The target was an Actinomycetes protein, or possibly one domain of it, annotated as a putative host cell surface-exposed lipoprotein with an Ltp-like helix-turn-helix region: MAPVPSDEPAATTEPKPVETTEPIAEPIPAEETQAPEPPAPAVPAEFTSASIKATSYSQNMHMSKVGLYGQLTSEYGERFSPEAAQYGVDNVQADWNANALAKAKSYQENMAMSPELIREQLTSEYVEQFTPVEADFAIQHLND

The starting design was a 72-residue minibinder: MRRRLRRRFFRVFSRLPDEVQEHVRLYIRWVKNGAPFDFVERFARAYFKQEGLSPETISILIEMLRFVYEER

In silico complex, binder last:
């Protein structure tokens, strides 16, 4: 009684060809040829901009990966679409552990925070949003 | 009064270097997310001082952050 992967193709819903006759039905709906070659910006100028900003935030401000996505999408941040922001985050060259460590050193140097308070800020969902592993790495190396 | 603060803020903000503008936007986001305001203020003041902003500019930026905090 194996599941039959060959559920017969004629089964049905071989979707009736979509009717296109609702509008003026040309034999070749103009749509077939209205796919103009997308210009280079169809490889999304917004995505390129998001990548540039992702690089700036990760390298210059040492953001976490999660915080970076939030900054790229936030209405109080860069306001990129979710898709562009995700592209920027996925393509950024970043060392998230090194970013957590750089932030921890900044908190220690500029605000005299104890390691326990620094860990709290690094993992805070309101602030830095580093993972616990990244925060632990930072604290482990803070006093090197 | 609030309208006057917003106008002063935008005038100051528009003249900041891009990286400083990015930090201001980040601090606004932290405030909106629910970060304690005293933390955000201390961090922001340290950064603005490091960047050499005038005390007057810093005061305007912090006042805007406080306004945002009080409205959330």
């Amino acid at each position: 009684m194996a599941p039959v992967p060959s559920d017969e193709p004629a089964a049905t819903t071989e979707p009736k060809p979509v009717e296109t006759t609702e509008p003026i039905a040309e034999p070749i709906p103009a749509e077939e040829t209205q796919a103009p070659e997308p210009p280079a910006p169809a490889v999304p100028a917004e995505f390129t901009s998001a990548s540039i900003k992702a690089t700036s935030y990760s390298q210059n401000m040492h953001m976490s990966k999660v915080g970076l996505y939030g900054q790229l999408t936030s209405e109080y941040g860069e306001r990129f679409s979710p898709e562009a922001a995700q592209y920027g985050v996925d393509n950024v060259q970043a060392d998230w552990n090194a970013n957590a460590l750089a932030k921890a050193k900044s908190y220690q140097e500029n605000m005299a925070m104890s390691p326990e308070l620094i860990r709290e800020q690094l993992t805070s969902e309101y602030v830095e949003q580093f993972t616990p592993v990244e925060a632990d790495f930072a604290i482990q190396h803070l006093n090197d | 009064m609030r309208r006057r603060l917003r106008r002063r803020f935008f005038r100051v903000f528009s003249r900041l270097p891009d990286e400083v503008q990015e930090h201001v936007r980040l601090y606004i986001r932290w405030v909106k997310n629910g970060a304690p305001f005293d933390f955000v203020e201390r961090f922001a003041r340290a950064y603005f001082k490091q960047e050499g902003l005038s005390p007057e500019t810093i005061s305007i930026l912090i006042e805007m952050l406080r306004f945002v905090y009080e409205e959330r």

The site had two adjoining parts. The binder's second helix lay along the target surface spanning K53 to E78 and reached the loop carrying Y126 and V127. Its third helix set F39 and F43 against a largely hydrophobic patch around target Y107 and M111. All structures and changes in binding described here came from prediction, not experiment. Each variant was built on and compared with the baseline, the best design up to that point.

The first variant combined R29E with F39M and was predicted to be severely damaging. Binder R29 had hydrogen-bonded to target Q71 and the backbone of G67 while resting against G70 and S74, and binder F39 had sat among target Y107, M111, Q121 and V127. The variant could not be placed reliably on the target. Reversing the charge at 29, removing the ring at 39, or both could have been responsible.

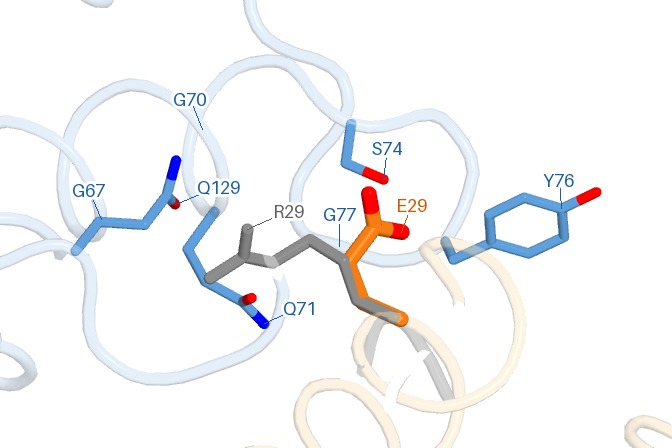
R29E laid onto the earlier pose, with the old side chain in gray, the new one in orange, and target residues including G67, Q71 and S74 in blue. Dashes in these pictures mark polar contacts in a single prediction; only those that persist from model to model count as bonds in the text.

R25K was predicted to be advantageous and became the baseline. Like the arginine, the lysine lay against target G77 and formed a salt bridge with E78, but in this model it was no longer close to the positive charge of target K53. Reduced repulsion was a possible explanation.

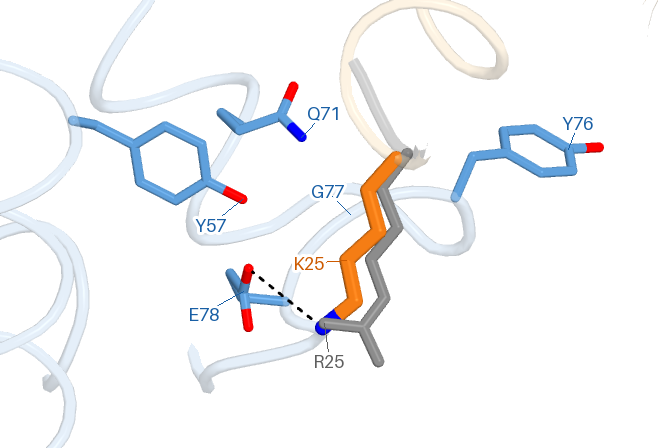
R25K beside target Y76, G77 and E78.

At the same position, K25F was predicted to be strongly damaging. The ring touched target Y76, G77 and E78 but could not replace the salt bridge, and binder R29 lost contact with target S74. A new backbone hydrogen bond between binder E22 and target Q71 apparently did not make up for leaving position 25 without a polar interaction.

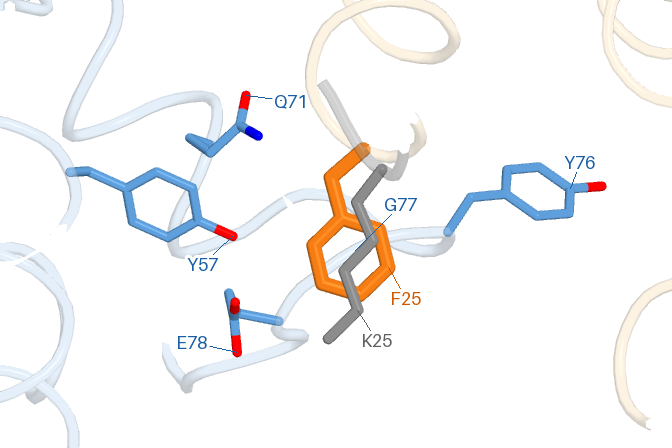
K25F with target Y76, G77 and E78.

The substitution E22F was also predicted to be very damaging. The glutamate had formed a salt bridge with target K53 and a hydrogen bond with S56 while lying against Y57. Phenylalanine kept Y57 and reached toward target M61, M63 and Q71, while binder L26 lost its contacts with those methionines. The ring seemed to sacrifice polar bonds only to compete for surface that a neighbor already covered.

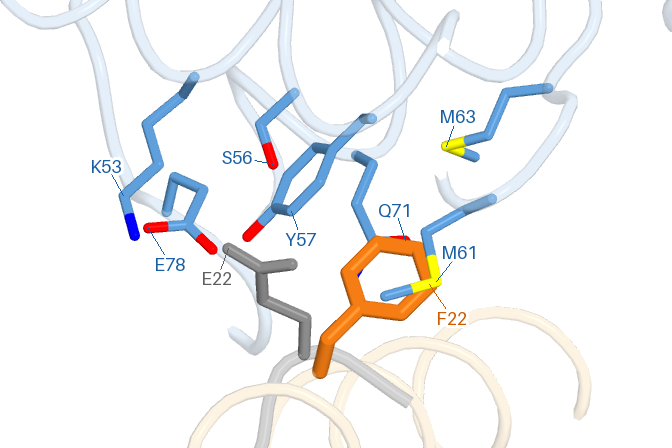
E22F among target K53, S56, Y57, M61 and M63.

W30F came out as damaging in the prediction. The tryptophan had rested on target V127 and E128 and donated a hydrogen bond to the V127 backbone. Phenylalanine still touched V127, but it is smaller and has no ring NH, which probably explained the cost. Elsewhere, binder F39 gained contact with target M113, and binder L26 drew away from target M63.

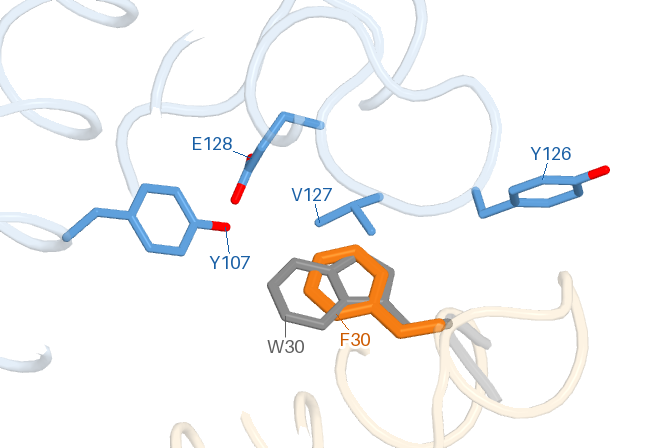
W30F next to target Y126, V127 and E128.

K25W was predicted to be tolerated, with no clear change, so lysine stayed in the baseline. The indole covered target Y76, G77 and E78, as phenylalanine had, but also hydrogen-bonded to the Y76 backbone. That bond may have offset the missing salt bridge. Nearby, binder E22 traded its hydrogen bond with target S56 for a backbone one with Q71, and binder L26 lost touch with target M63 and Q71.

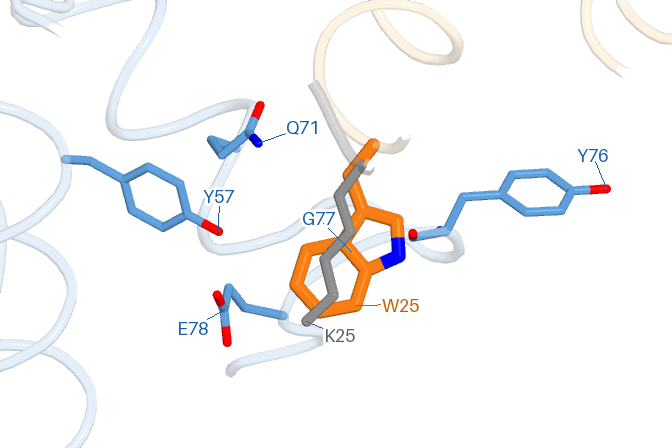
K25W alongside target Y76, G77 and E78.

On the third helix, F43W was predicted to be tolerated but neutral, and it was not kept. The larger ring preserved the contacts with target Y107 and M111 and extended to S106. There appeared to be room for extra bulk here, but no reward for it.

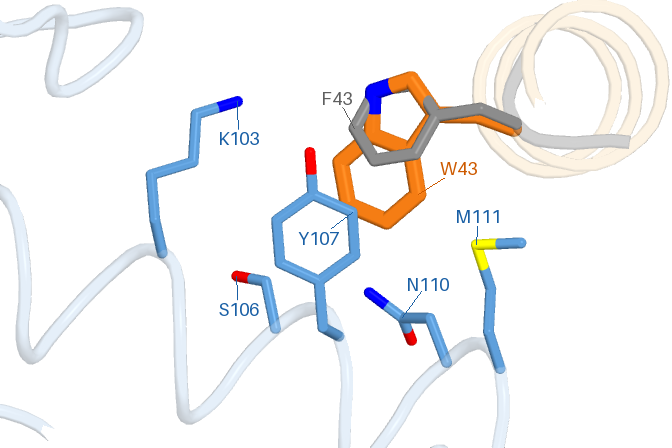
F43W with target S106, Y107 and M111.

For L26D, the predicted effect was severely damaging. Leucine had nestled against target M61, M63 and Q71. Aspartate remained by the methionines and formed a salt bridge with target K103, but it also approached the negative E128, and the binder shifted. Binder E22 lost its salt bridge with target K53, while binder R29 lost its hydrogen bond to the target G67 backbone and found one with Q129. Placing a charge in this greasy spot likely cost more than the new bonds returned.

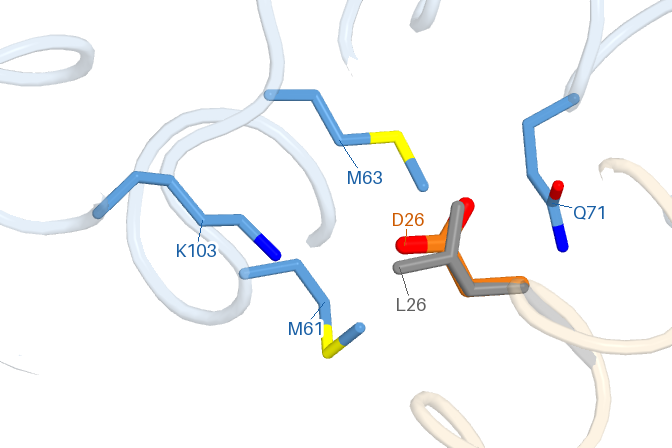
L26D near target M61, M63, Q71 and K103, with the old binder laid onto the new pose.

Pairing E22Y with F39G was predicted to be highly damaging. No dependable binding arrangement emerged, so the new contacts were unknown. The variant removed both the carboxylate that had engaged target K53 and S56 and the ring that had met Y107, Q121 and V127, and glycine may also have destabilized the binder's third helix. These effects could not be separated.

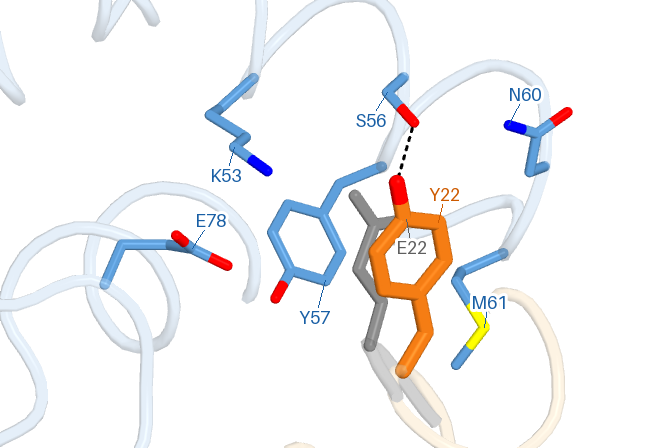
E22Y with target K53, S56, Y57 and M61.

K32V was predicted to be tolerated, making little difference, and the baseline stood. Valine leaned on target Y76 just as lysine had, suggesting that this contact used the hydrocarbon part of the side chain and did not need its charge.

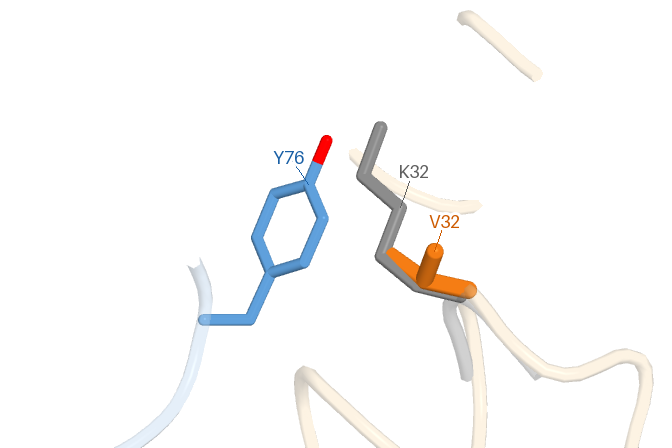
K32V beside target Y76.

The prediction for E22V was strongly damaging. Valine touched target Y57 and M61 but could bond to neither K53 nor S56, and binder L26 lost contact with target Q71. Since a small hydrophobic residue had now fared poorly alongside a large one, the lost polar interactions were a likelier cause than bulk alone.

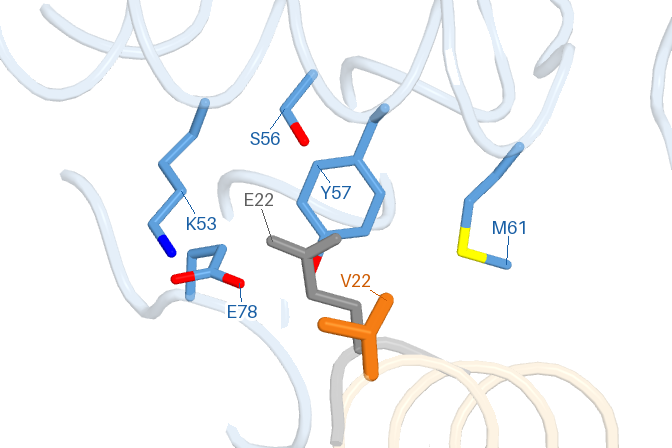
E22V facing target K53, S56, Y57 and M61.

E22D and A46N together were predicted to be advantageous, and both entered the baseline. The shorter aspartate kept the salt bridge with target K53 and the contact with Y57, gave up the hydrogen bond to S56, and remained near the like charge of E78. Binder N46 just grazed target N110, where alanine had made no consistent contact. These small changes did not clearly explain the gain, and neither substitution could be credited alone.

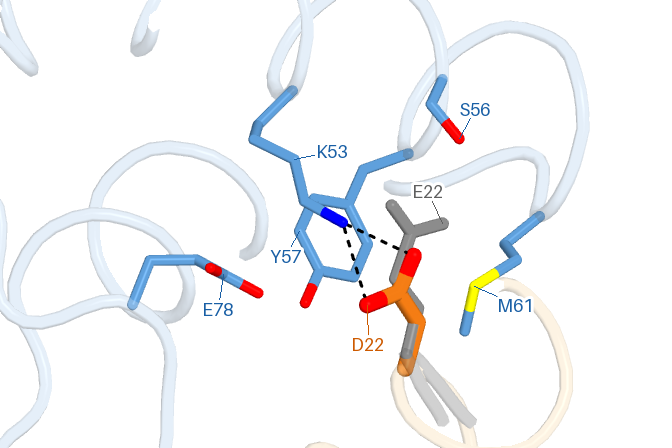
E22D near target K53, S56, Y57 and E78.

A variant carrying A35M and F39Y was predicted to be severely damaging. In the binder's loop, methionine settled against target V127, where alanine had only brushed Y126 and V127. The tyrosine, however, held none of the phenylalanine's contacts with target Y107, M111, Q121 and V127. Its hydroxyl may have fitted poorly in that patch, although the methionine could also have contributed.

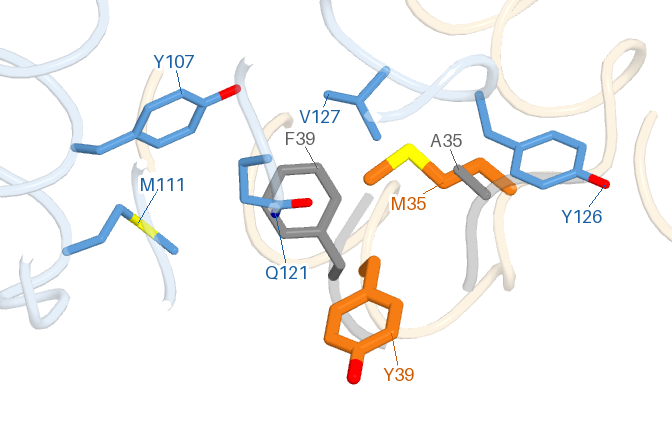
F39Y and A35M with target Y107, M111, Q121, Y126 and V127.

D22N was predicted to be tolerated, about level with the baseline, which kept aspartate. The amide replaced the salt bridge to target K53 with a hydrogen bond and lay against Y57 and M61. This suggested that position 22 needed a polar partner for that lysine more than a formal negative charge.

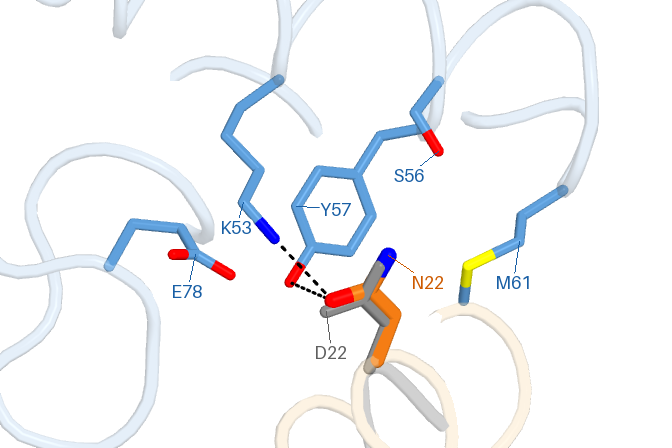
D22N next to target K53, Y57 and M61.

F43L was predicted to be advantageous and was carried forward. Leucine kept the contacts with target Y107 and M111, while new ones appeared elsewhere: binder D22 with target M61, binder A35 with target Y126, and binder F39 with target M113. The smaller side chain may have let the binder settle more closely across the site.

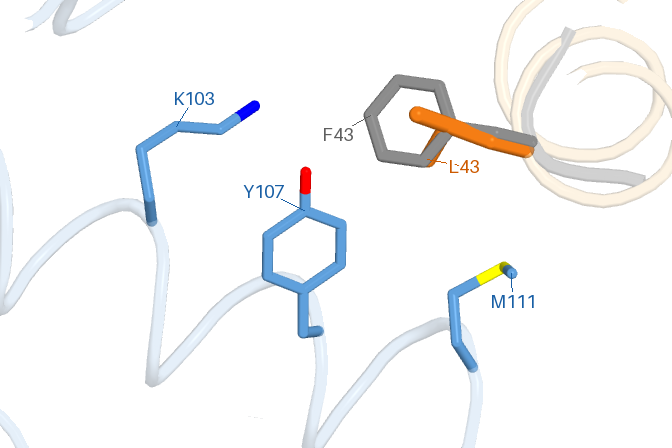
F43L with target K103, Y107 and M111.

With Q50V, the change was predicted to be tolerated without benefit, and glutamine was retained. Valine lost the hydrogen bond to target N110 and made no lasting contact of its own, while binder L26 slipped off target M63. That hydrogen bond therefore seemed to contribute little.

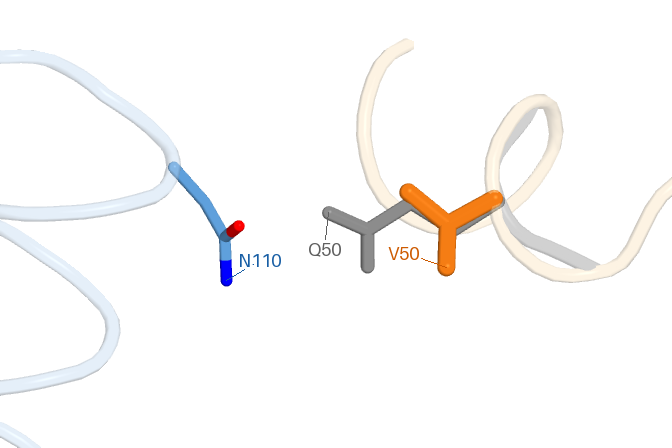
Q50V near target N110.

The combination of R29N and F39L was predicted to be highly damaging. Asparagine hydrogen-bonded to target Q71 and S74 but no longer reached G70 or the G67 backbone. Leucine touched only target Q121, losing Y107, M111, M113 and V127. Binder K32 gained a hydrogen bond to target Y76, apparently too little to compensate. Both new side chains had less reach, and either could have caused the decline.

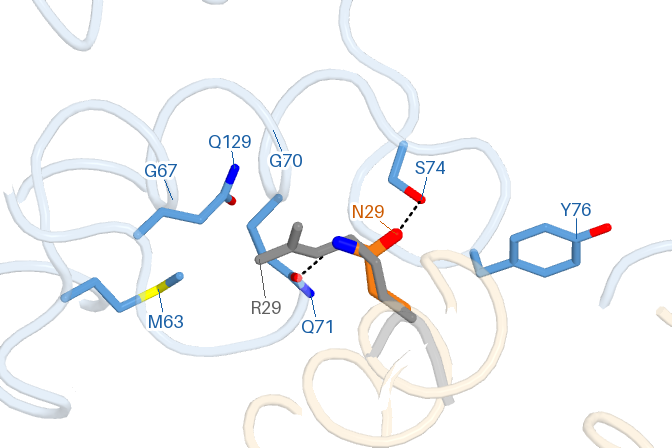
R29N among target G67, G70, Q71 and S74.

The best design overall carried E22D, R25K, F43L and A46N, and was predicted to be a large improvement on the start: MRRRLRRRFFRVFSRLPDEVQDHVKLYIRWVKNGAPFDFVERLARNYFKQEGLSPETISILIEMLRFVYEER

Its interface was modelled with confidence. Binder N46 now hydrogen-bonded to the backbone of target N110 and rested on M111. Binder K25 kept its salt bridge with target E78 but lay near K53, leaving reduced repulsion an uncertain explanation for its advantage.

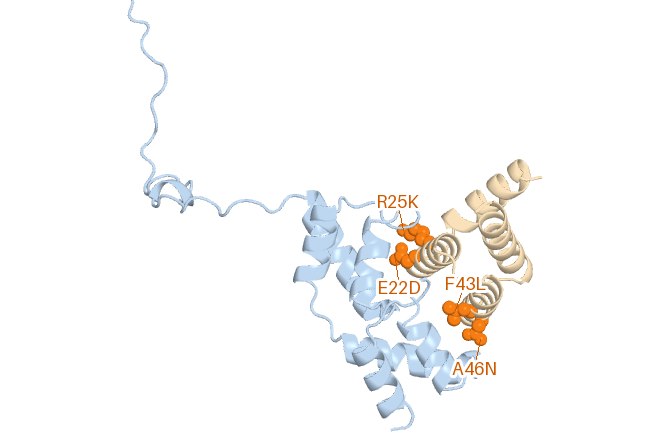
The final complex, with the target in pale blue, the binder in pale orange, and the side chains that differ from the start as orange spheres.

Along the binder's second helix, the predictions favored polar contacts around a hydrophobic center. Position 22 did best with aspartate or asparagine facing target K53, and poorly with phenylalanine or valine. Position 25 favored lysine paired with target E78, or tryptophan bonded to the Y76 backbone, over a ring unable to hydrogen-bond. Leucine at 26 suited target M61 and M63 far better than aspartate, and tryptophan at 30 was preferred beside the target V127 backbone.

On the third helix, the predictions favored leucine over an aromatic ring at 43, against target Y107 and M111, while asparagine at 46 was supported only in combination. Binder R29, reaching to target G67 and Q71, and binder F39, filling the patch between target Y107 and V127, looked safest left alone: every variant that changed either fared much worse, though neither was changed by itself. Binder positions 32 and 50 each accepted valine and appeared to offer the most freedom.